Biochemist: A tyrosine stands out at this site, touched by both of the starting binder's last two helices. It belongs to a DUF721 domain-containing protein from Spirochaetota, the target of a 94-residue minibinder.

The target sequence is MASDKKPRLSKSDDPLHGKDVLDIVLKTLDVDLGEPRYGLAASWAEIVGPELYLHVKVVDIQHESLVLRADHPSWANLVLLQKKRIIKAIQNRYPSLGITTLHVLGA

The starting binder is SKEEIKKELKEREVTEKDLEEIFNELAKDPELQDLFNQPLLARIAKRRARRAFGIFRKYSPPSLKRSKEERKKEFREILYQLFKKQVKALKANQ

Structural biologist: All the structures and outcomes here come from computation, not experiment. Each trial makes substitutions in the best binder so far, the template, and is judged against it.

Biochemist: Binder Gln86, in helix 5, touches target Val31 and hydrogen-bonds to that tyrosine, Tyr38. Suppose I claim Gln86Met makes a better binder. Do you agree?

Structural biologist: I agree, it is predicted to bind better, and it becomes the template. Met86 rests against Tyr38 and hydrogen-bonds to it through the binder's backbone. A nonpolar side chain probably suits these largely hydrophobic surroundings better than an amide.

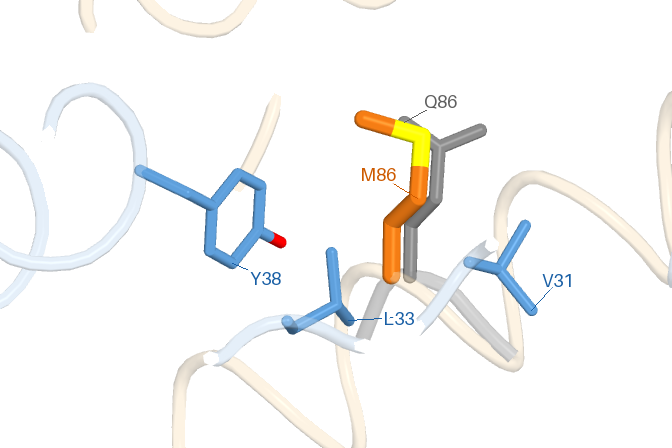
Gln86Met, with the old side chain in gray, the new one in orange, and target Val31, Leu33 and Tyr38 in blue. In every panel, a dashed line is a polar contact in that particular model; the description keeps to bonds found in a majority of the models.

Biochemist: Binder Asn37, in helix 3, has no lasting contact with the target. Does Asn37Lys improve binding?

Structural biologist: No, the prediction is essentially unchanged, so the template stays. Lysine finds no steady partner either, which may explain why its charge adds nothing.

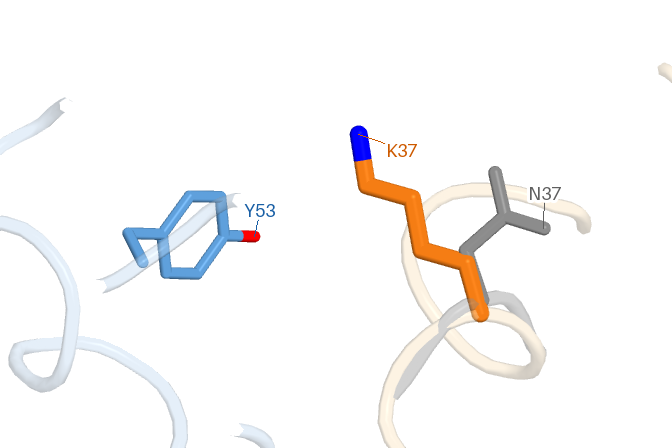
Asn37Lys, shown with target Tyr53.

Biochemist: Binder Leu90, in helix 5, lies against target Tyr38 and Ala42. Is Leu90Ile better, worse or equivalent?

Structural biologist: Equivalent, as modelled, and leucine stays. Isoleucine keeps Tyr38 but loses Ala42, suggesting some tolerance for hydrophobic shape here.

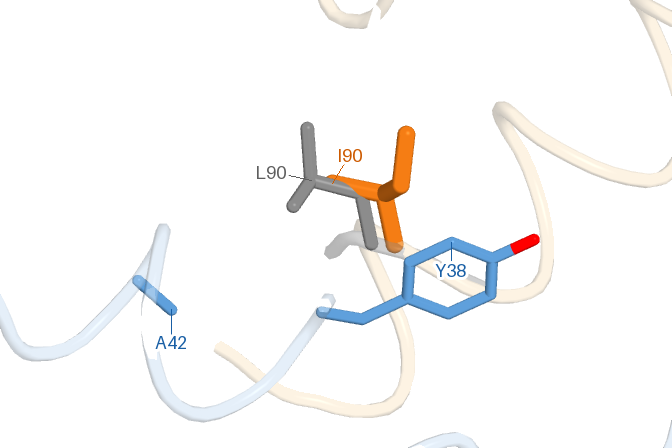
Leu90Ile, shown with target Tyr38 and Ala42.

Biochemist: Binder Arg48, in helix 4, forms a salt bridge with target Glu35, while Ile78, in helix 5, touches target Val21 and Leu22. How would a binder carrying Arg48Tyr and Ile78Thr fare?

Structural biologist: Far better, by prediction, and both enter the template. Tyr48 lies against target Leu29 and Val31 and hydrogen-bonds to the backbone of Asp32, while Thr78 touches target Val25. Further off, binder Asn37 gains a hydrogen bond to target Tyr53, and binder Gln38 meets target Ala41 and Trp44. Tyrosine plausibly suits a hydrophobic patch edged by exposed backbone, but this trial cannot divide the credit.

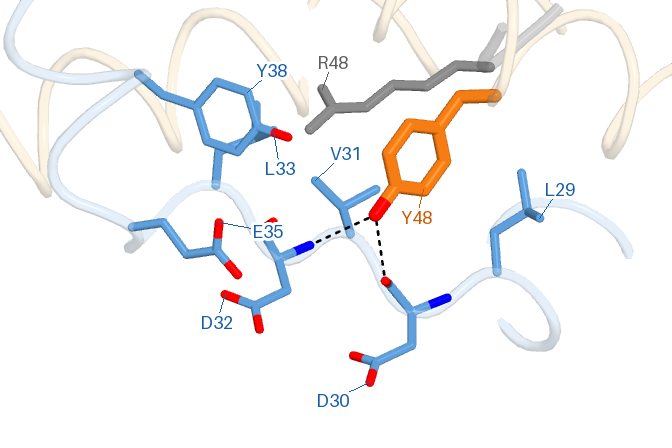
Arg48Tyr, shown with target Leu29, Val31, Asp32 and Glu35.

Biochemist: Binder Gln81, in helix 5, contacts target Leu22. Is the Gln81Leu variant a stronger binder?

Structural biologist: No, it is expected to bind about as well, and is not kept. Leucine touches the same residue, so glutamine may already supply the packing available there.

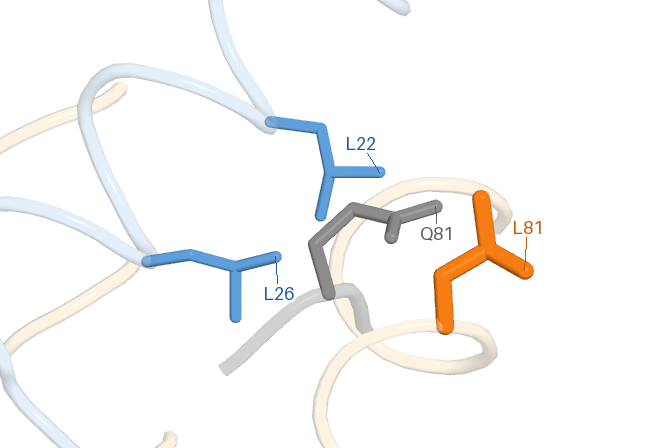
Gln81Leu, shown with target Leu22 and Leu26.

Biochemist: Binder Leu40, in helix 4, sits against target Tyr38 and the strand residues Val58, Val59 and Asp60, with a backbone-to-backbone hydrogen bond to Val58. Is Leu40Asn favorable?

Structural biologist: No, it is predicted to be highly unfavorable. Asn40 retains only its packing against Val58, without the hydrogen bond. A polar amide probably cannot replace leucine's hydrophobic cover over the strand.

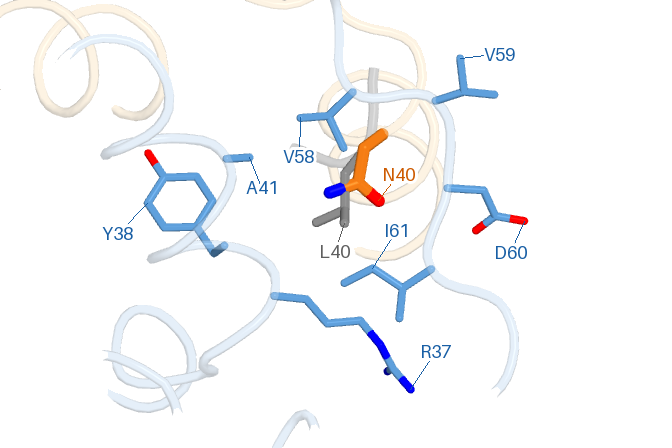
Leu40Asn, shown with target Tyr38, Val58, Val59 and Asp60.

Biochemist: Binder Gln38, in the loop before helix 4, touches target Ala41, Trp44, Lys57 and Val58, and hydrogen-bonds to Val58's backbone. Say I claim Gln38Asn binds better. Agree or disagree?

Structural biologist: Disagree; its computed binding is far worse. Asn38 touches Ala41 and bonds to that backbone instead, losing the other partners. Since the amide is preserved, the likely problem is its shorter reach.

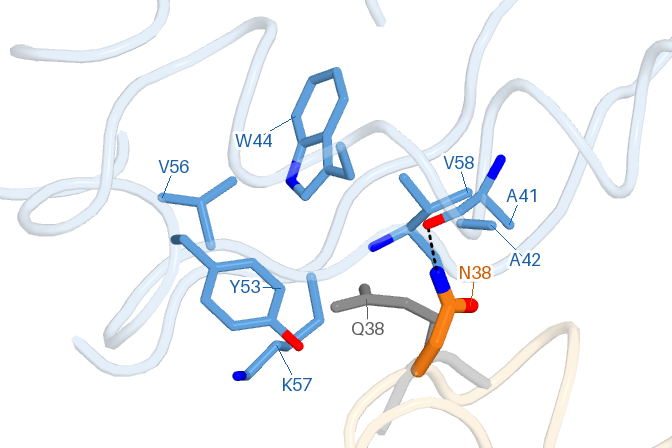
Gln38Asn, shown with target Ala41, Trp44, Lys57 and Val58.

Biochemist: The template keeps Gln38 and its contacts, then, and its Met86 now touches target Val31 and Leu33. Does Gln38Ser with Met86Pro make a better binder?

Structural biologist: No, a far worse one in the prediction, and the binder shifts on the target. Ser38 keeps only the bond to target Val58, and Pro86 meets target Leu26 and Leu29. Serine may be too small, and proline may distort helix 5, but their effects are not separated.

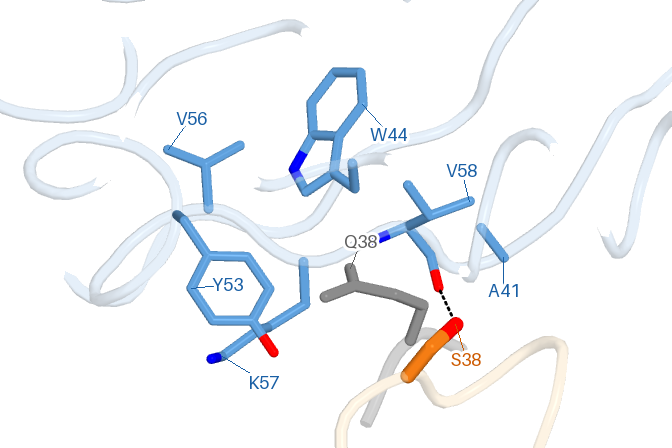
Gln38Ser, shown with target Ala41, Trp44, Lys57 and Val58.

Biochemist: Take the same Gln38, along with binder Ala89, which touches target Leu33 from helix 5. How do you rate Gln38Met with Ala89Leu: better, worse or equivalent?

Structural biologist: Equivalent by prediction, so neither is kept. Met38 reaches target Trp44, Tyr53, Lys57 and Val58, and Leu89 touches target Val31. Length may matter more than the amide at position 38, although one substitution could be offsetting the other.

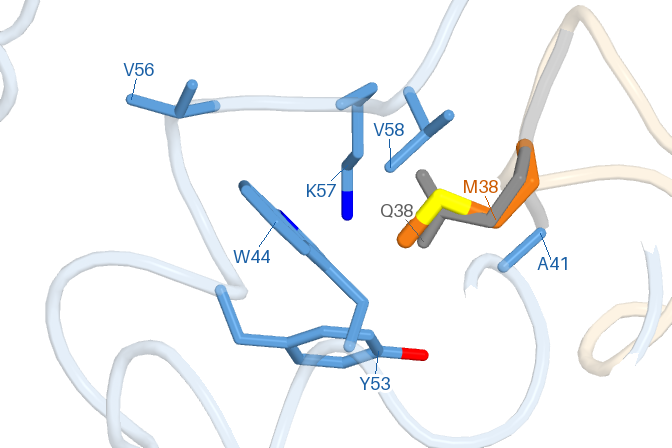
Gln38Met, shown with target Trp44, Tyr53, Lys57 and Val58.

Biochemist: Binder Tyr48 engages target Leu29, Val31 and Asp32. How would the reversal, Tyr48Arg, fare against the template?

Structural biologist: It is expected to fare far worse. Arginine hydrogen-bonds to Leu29's backbone but loses the ring's packing, and binder Gln38 leaves target Trp44 and Lys57. Because binder Thr78 remains, this isolates the value of tyrosine, which probably helps seat the wider interface.

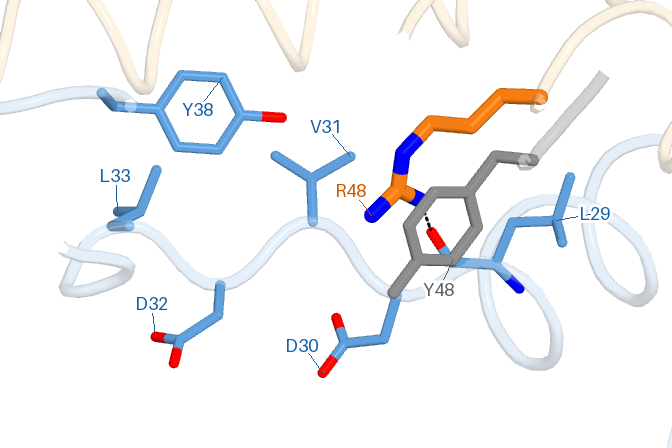
Tyr48Arg, shown with target Leu29, Val31 and Asp32.

Biochemist: Binder Ser60, in a loop, touches target Val21, and Asn93, in helix 5, touches target Gly34. Is the variant with Ser60Ala and Asn93Tyr stronger?

Structural biologist: No, it is modelled as much weaker. Ala60 only grazes target Leu16 and Val21. Tyr93 contacts target Leu33, Gly39 and Ala42 and bonds to Leu33's backbone, yet binder Gln38 loses target Trp44 and Lys57. Either the missing serine hydroxyl or the bulky ring could be responsible.

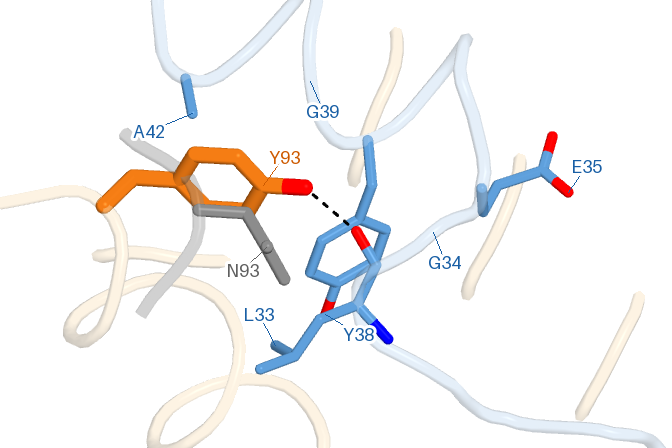
Asn93Tyr, with the old binder laid onto the new pose, shown with target Leu33, Gly34, Gly39 and Ala42.

Biochemist: Binder Met86 lies against target Val31 and Leu33. Is Met86Gln a favorable substitution?

Structural biologist: No, the prediction is unfavorable. Glutamine touches target Val31 and Tyr38 and hydrogen-bonds to the latter, but loses Leu33. That supports the idea that hydrophobic packing is worth more here than a side-chain hydrogen bond.

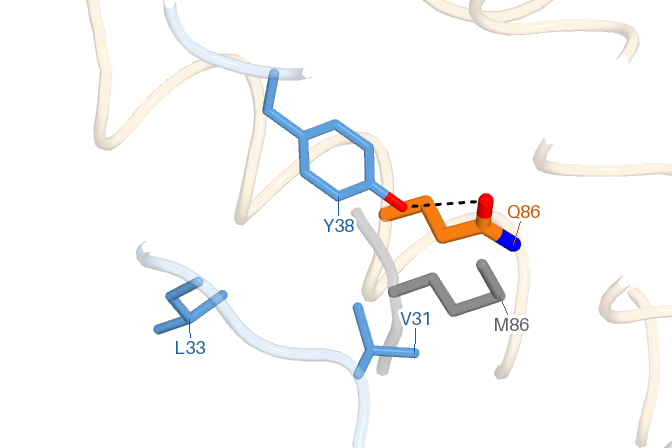
Met86Gln, shown with target Val31, Leu33 and Tyr38.

Biochemist: Binder Pro39 starts helix 4 against target Lys57, Val58 and Val59, and Glu74, in helix 5, touches target Gly18. Would you agree that Pro39Gly with Glu74Ile binds better?

Structural biologist: I disagree; predicted binding is far worse, and the binder sits differently. Gly39 makes a backbone hydrogen bond to Val58 but loses proline's packing, while Ile74 touches target Gly18 and Val21. Glycine may loosen the start of the helix, though neither substitution is tested alone.

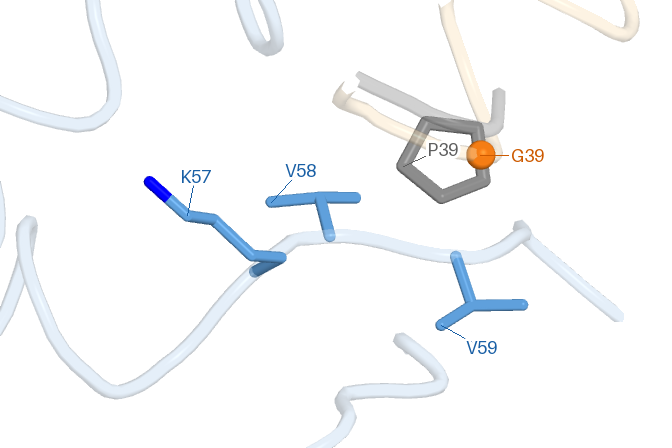
Pro39Gly, shown with target Lys57, Val58 and Val59.

Biochemist: Binder Tyr59, at the other end of helix 4, rests on target Ile24. Does Tyr59Leu improve the binder?

Structural biologist: No, it is computed to be about the same, and tyrosine stays. Leucine contacts target Leu16, Val21 and Ile24, so this nonpolar patch seems to accept either side chain.

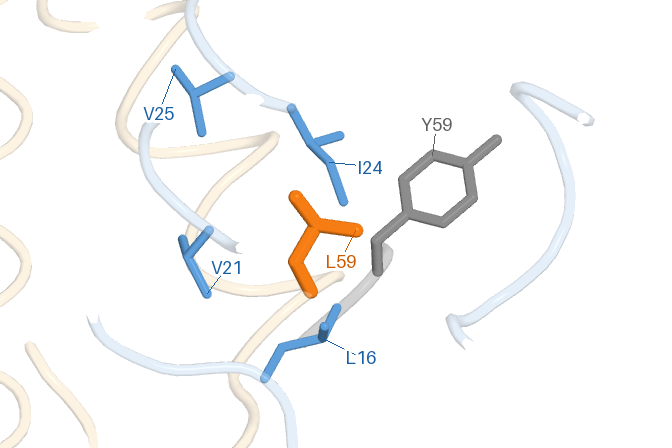
Tyr59Leu, shown with target Leu16, Val21 and Ile24.

Biochemist: Binder Glu77, in helix 5, just brushes target Leu22. Is Glu77Gln better, worse or equivalent?

Structural biologist: Equivalent in the prediction, leaving the template unchanged. Gln77 has no persistent contact, so the charge at this peripheral position probably matters little.

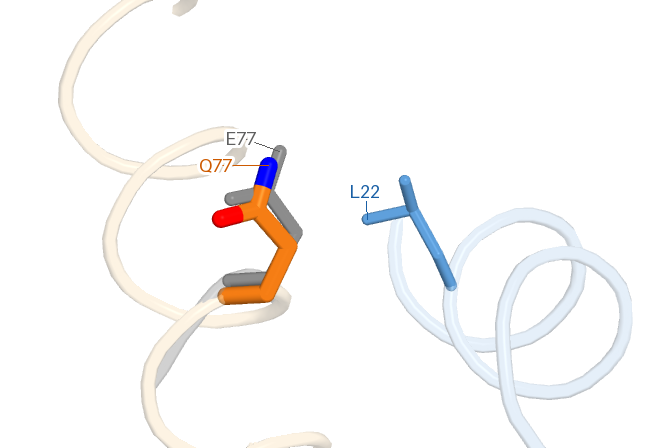
Glu77Gln, shown with target Leu22.

Biochemist: Binder Arg66, in the loop before helix 5, leans on target His17. How would the binder fare with Arg66Ser?

Structural biologist: Far worse than the template, by prediction. Serine makes no steady contact, and the other contacts are unchanged. Arginine's long side chain and flat guanidinium group may provide packing against histidine that serine cannot.

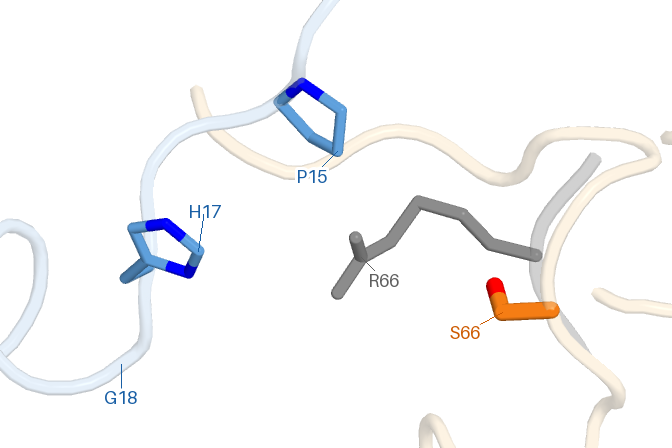
Arg66Ser, shown with target Pro15, His17 and Gly18.

Biochemist: Binder Glu74 still touches target Gly18. Is the Glu74Asp variant stronger?

Structural biologist: Yes, it is predicted to be stronger, and becomes the template. Asp74 rests against target His17 and hydrogen-bonds to Gly18's backbone, although binder Gln38 loses its packing against target Val58. With the charge unchanged, the shorter side chain probably positions the carboxylate better.

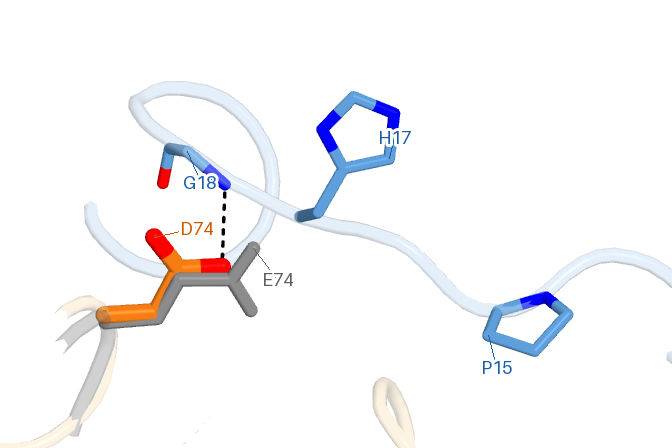
Glu74Asp, shown with target Pro15, His17 and Gly18.

Biochemist: In this template, binder Arg66 still contacts target His17. Is Arg66Asn favorable for binding?

Structural biologist: No, it is computed to be very unfavorable. Asn66 loses His17 and only skims target Pro15, while binder Asn37 and Gln38 also lose contacts. Like serine, asparagine appears too short, though the lost positive charge could matter in both cases.

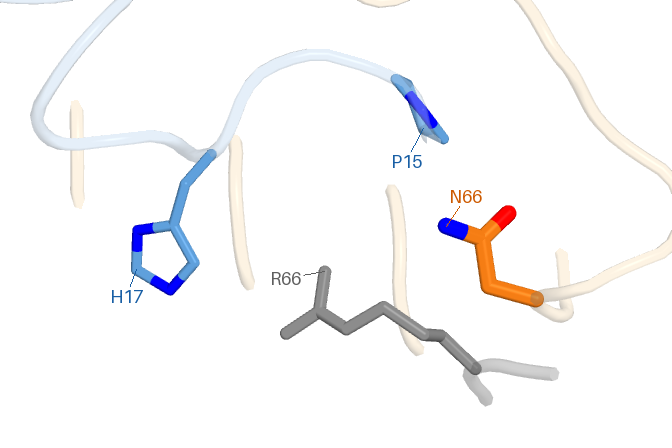
Arg66Asn, shown with target Pro15 and His17.

Biochemist: Which design comes out best overall?

Structural biologist: The one carrying Arg48Tyr, Glu74Asp, Ile78Thr and Gln86Met. It is predicted to bind far better than the starting design, and its interface is modelled with confidence.

Its sequence is SKEEIKKELKEREVTEKDLEEIFNELAKDPELQDLFNQPLLARIAKRYARRAFGIFRKYSPPSLKRSKEERKKDFRETLYQLFKKMVKALKANQ

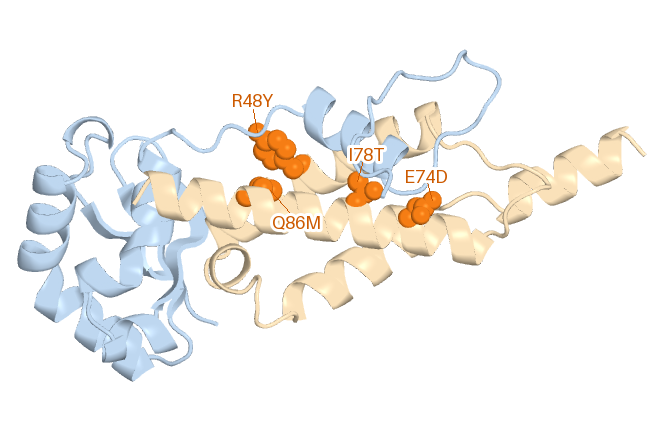
The whole final complex, with the target in pale blue, the binder in pale orange and the side chains that differ from the start as orange spheres.

Biochemist: What does this target want from a binder?

Structural biologist: The predictions favor hydrophobic cover over target Leu29, Val31 and Leu33. On the binder, that means tyrosine at 48, which can also hydrogen-bond to the target backbone, and methionine at 86. Near target Trp44 and the adjoining strand, they favor a long side chain such as glutamine at binder position 38, leucine at 40 and, less certainly, proline at 39. At the target's His17 and Gly18 loop, they favor a long arginine at binder position 66 and a short aspartate at 74.

Binder positions 37, 59, 77, 81 and 90 tolerate the substitutions tried, and Thr78's own contribution is unresolved. The predictions argue against shortening 38 or 66, putting an amide at 40 or 86, or restoring arginine at 48. Pro86, Gly39, Ile74, Ala60 and Tyr93 also warrant caution in the binder, though each appears only within a pair of substitutions that fares badly.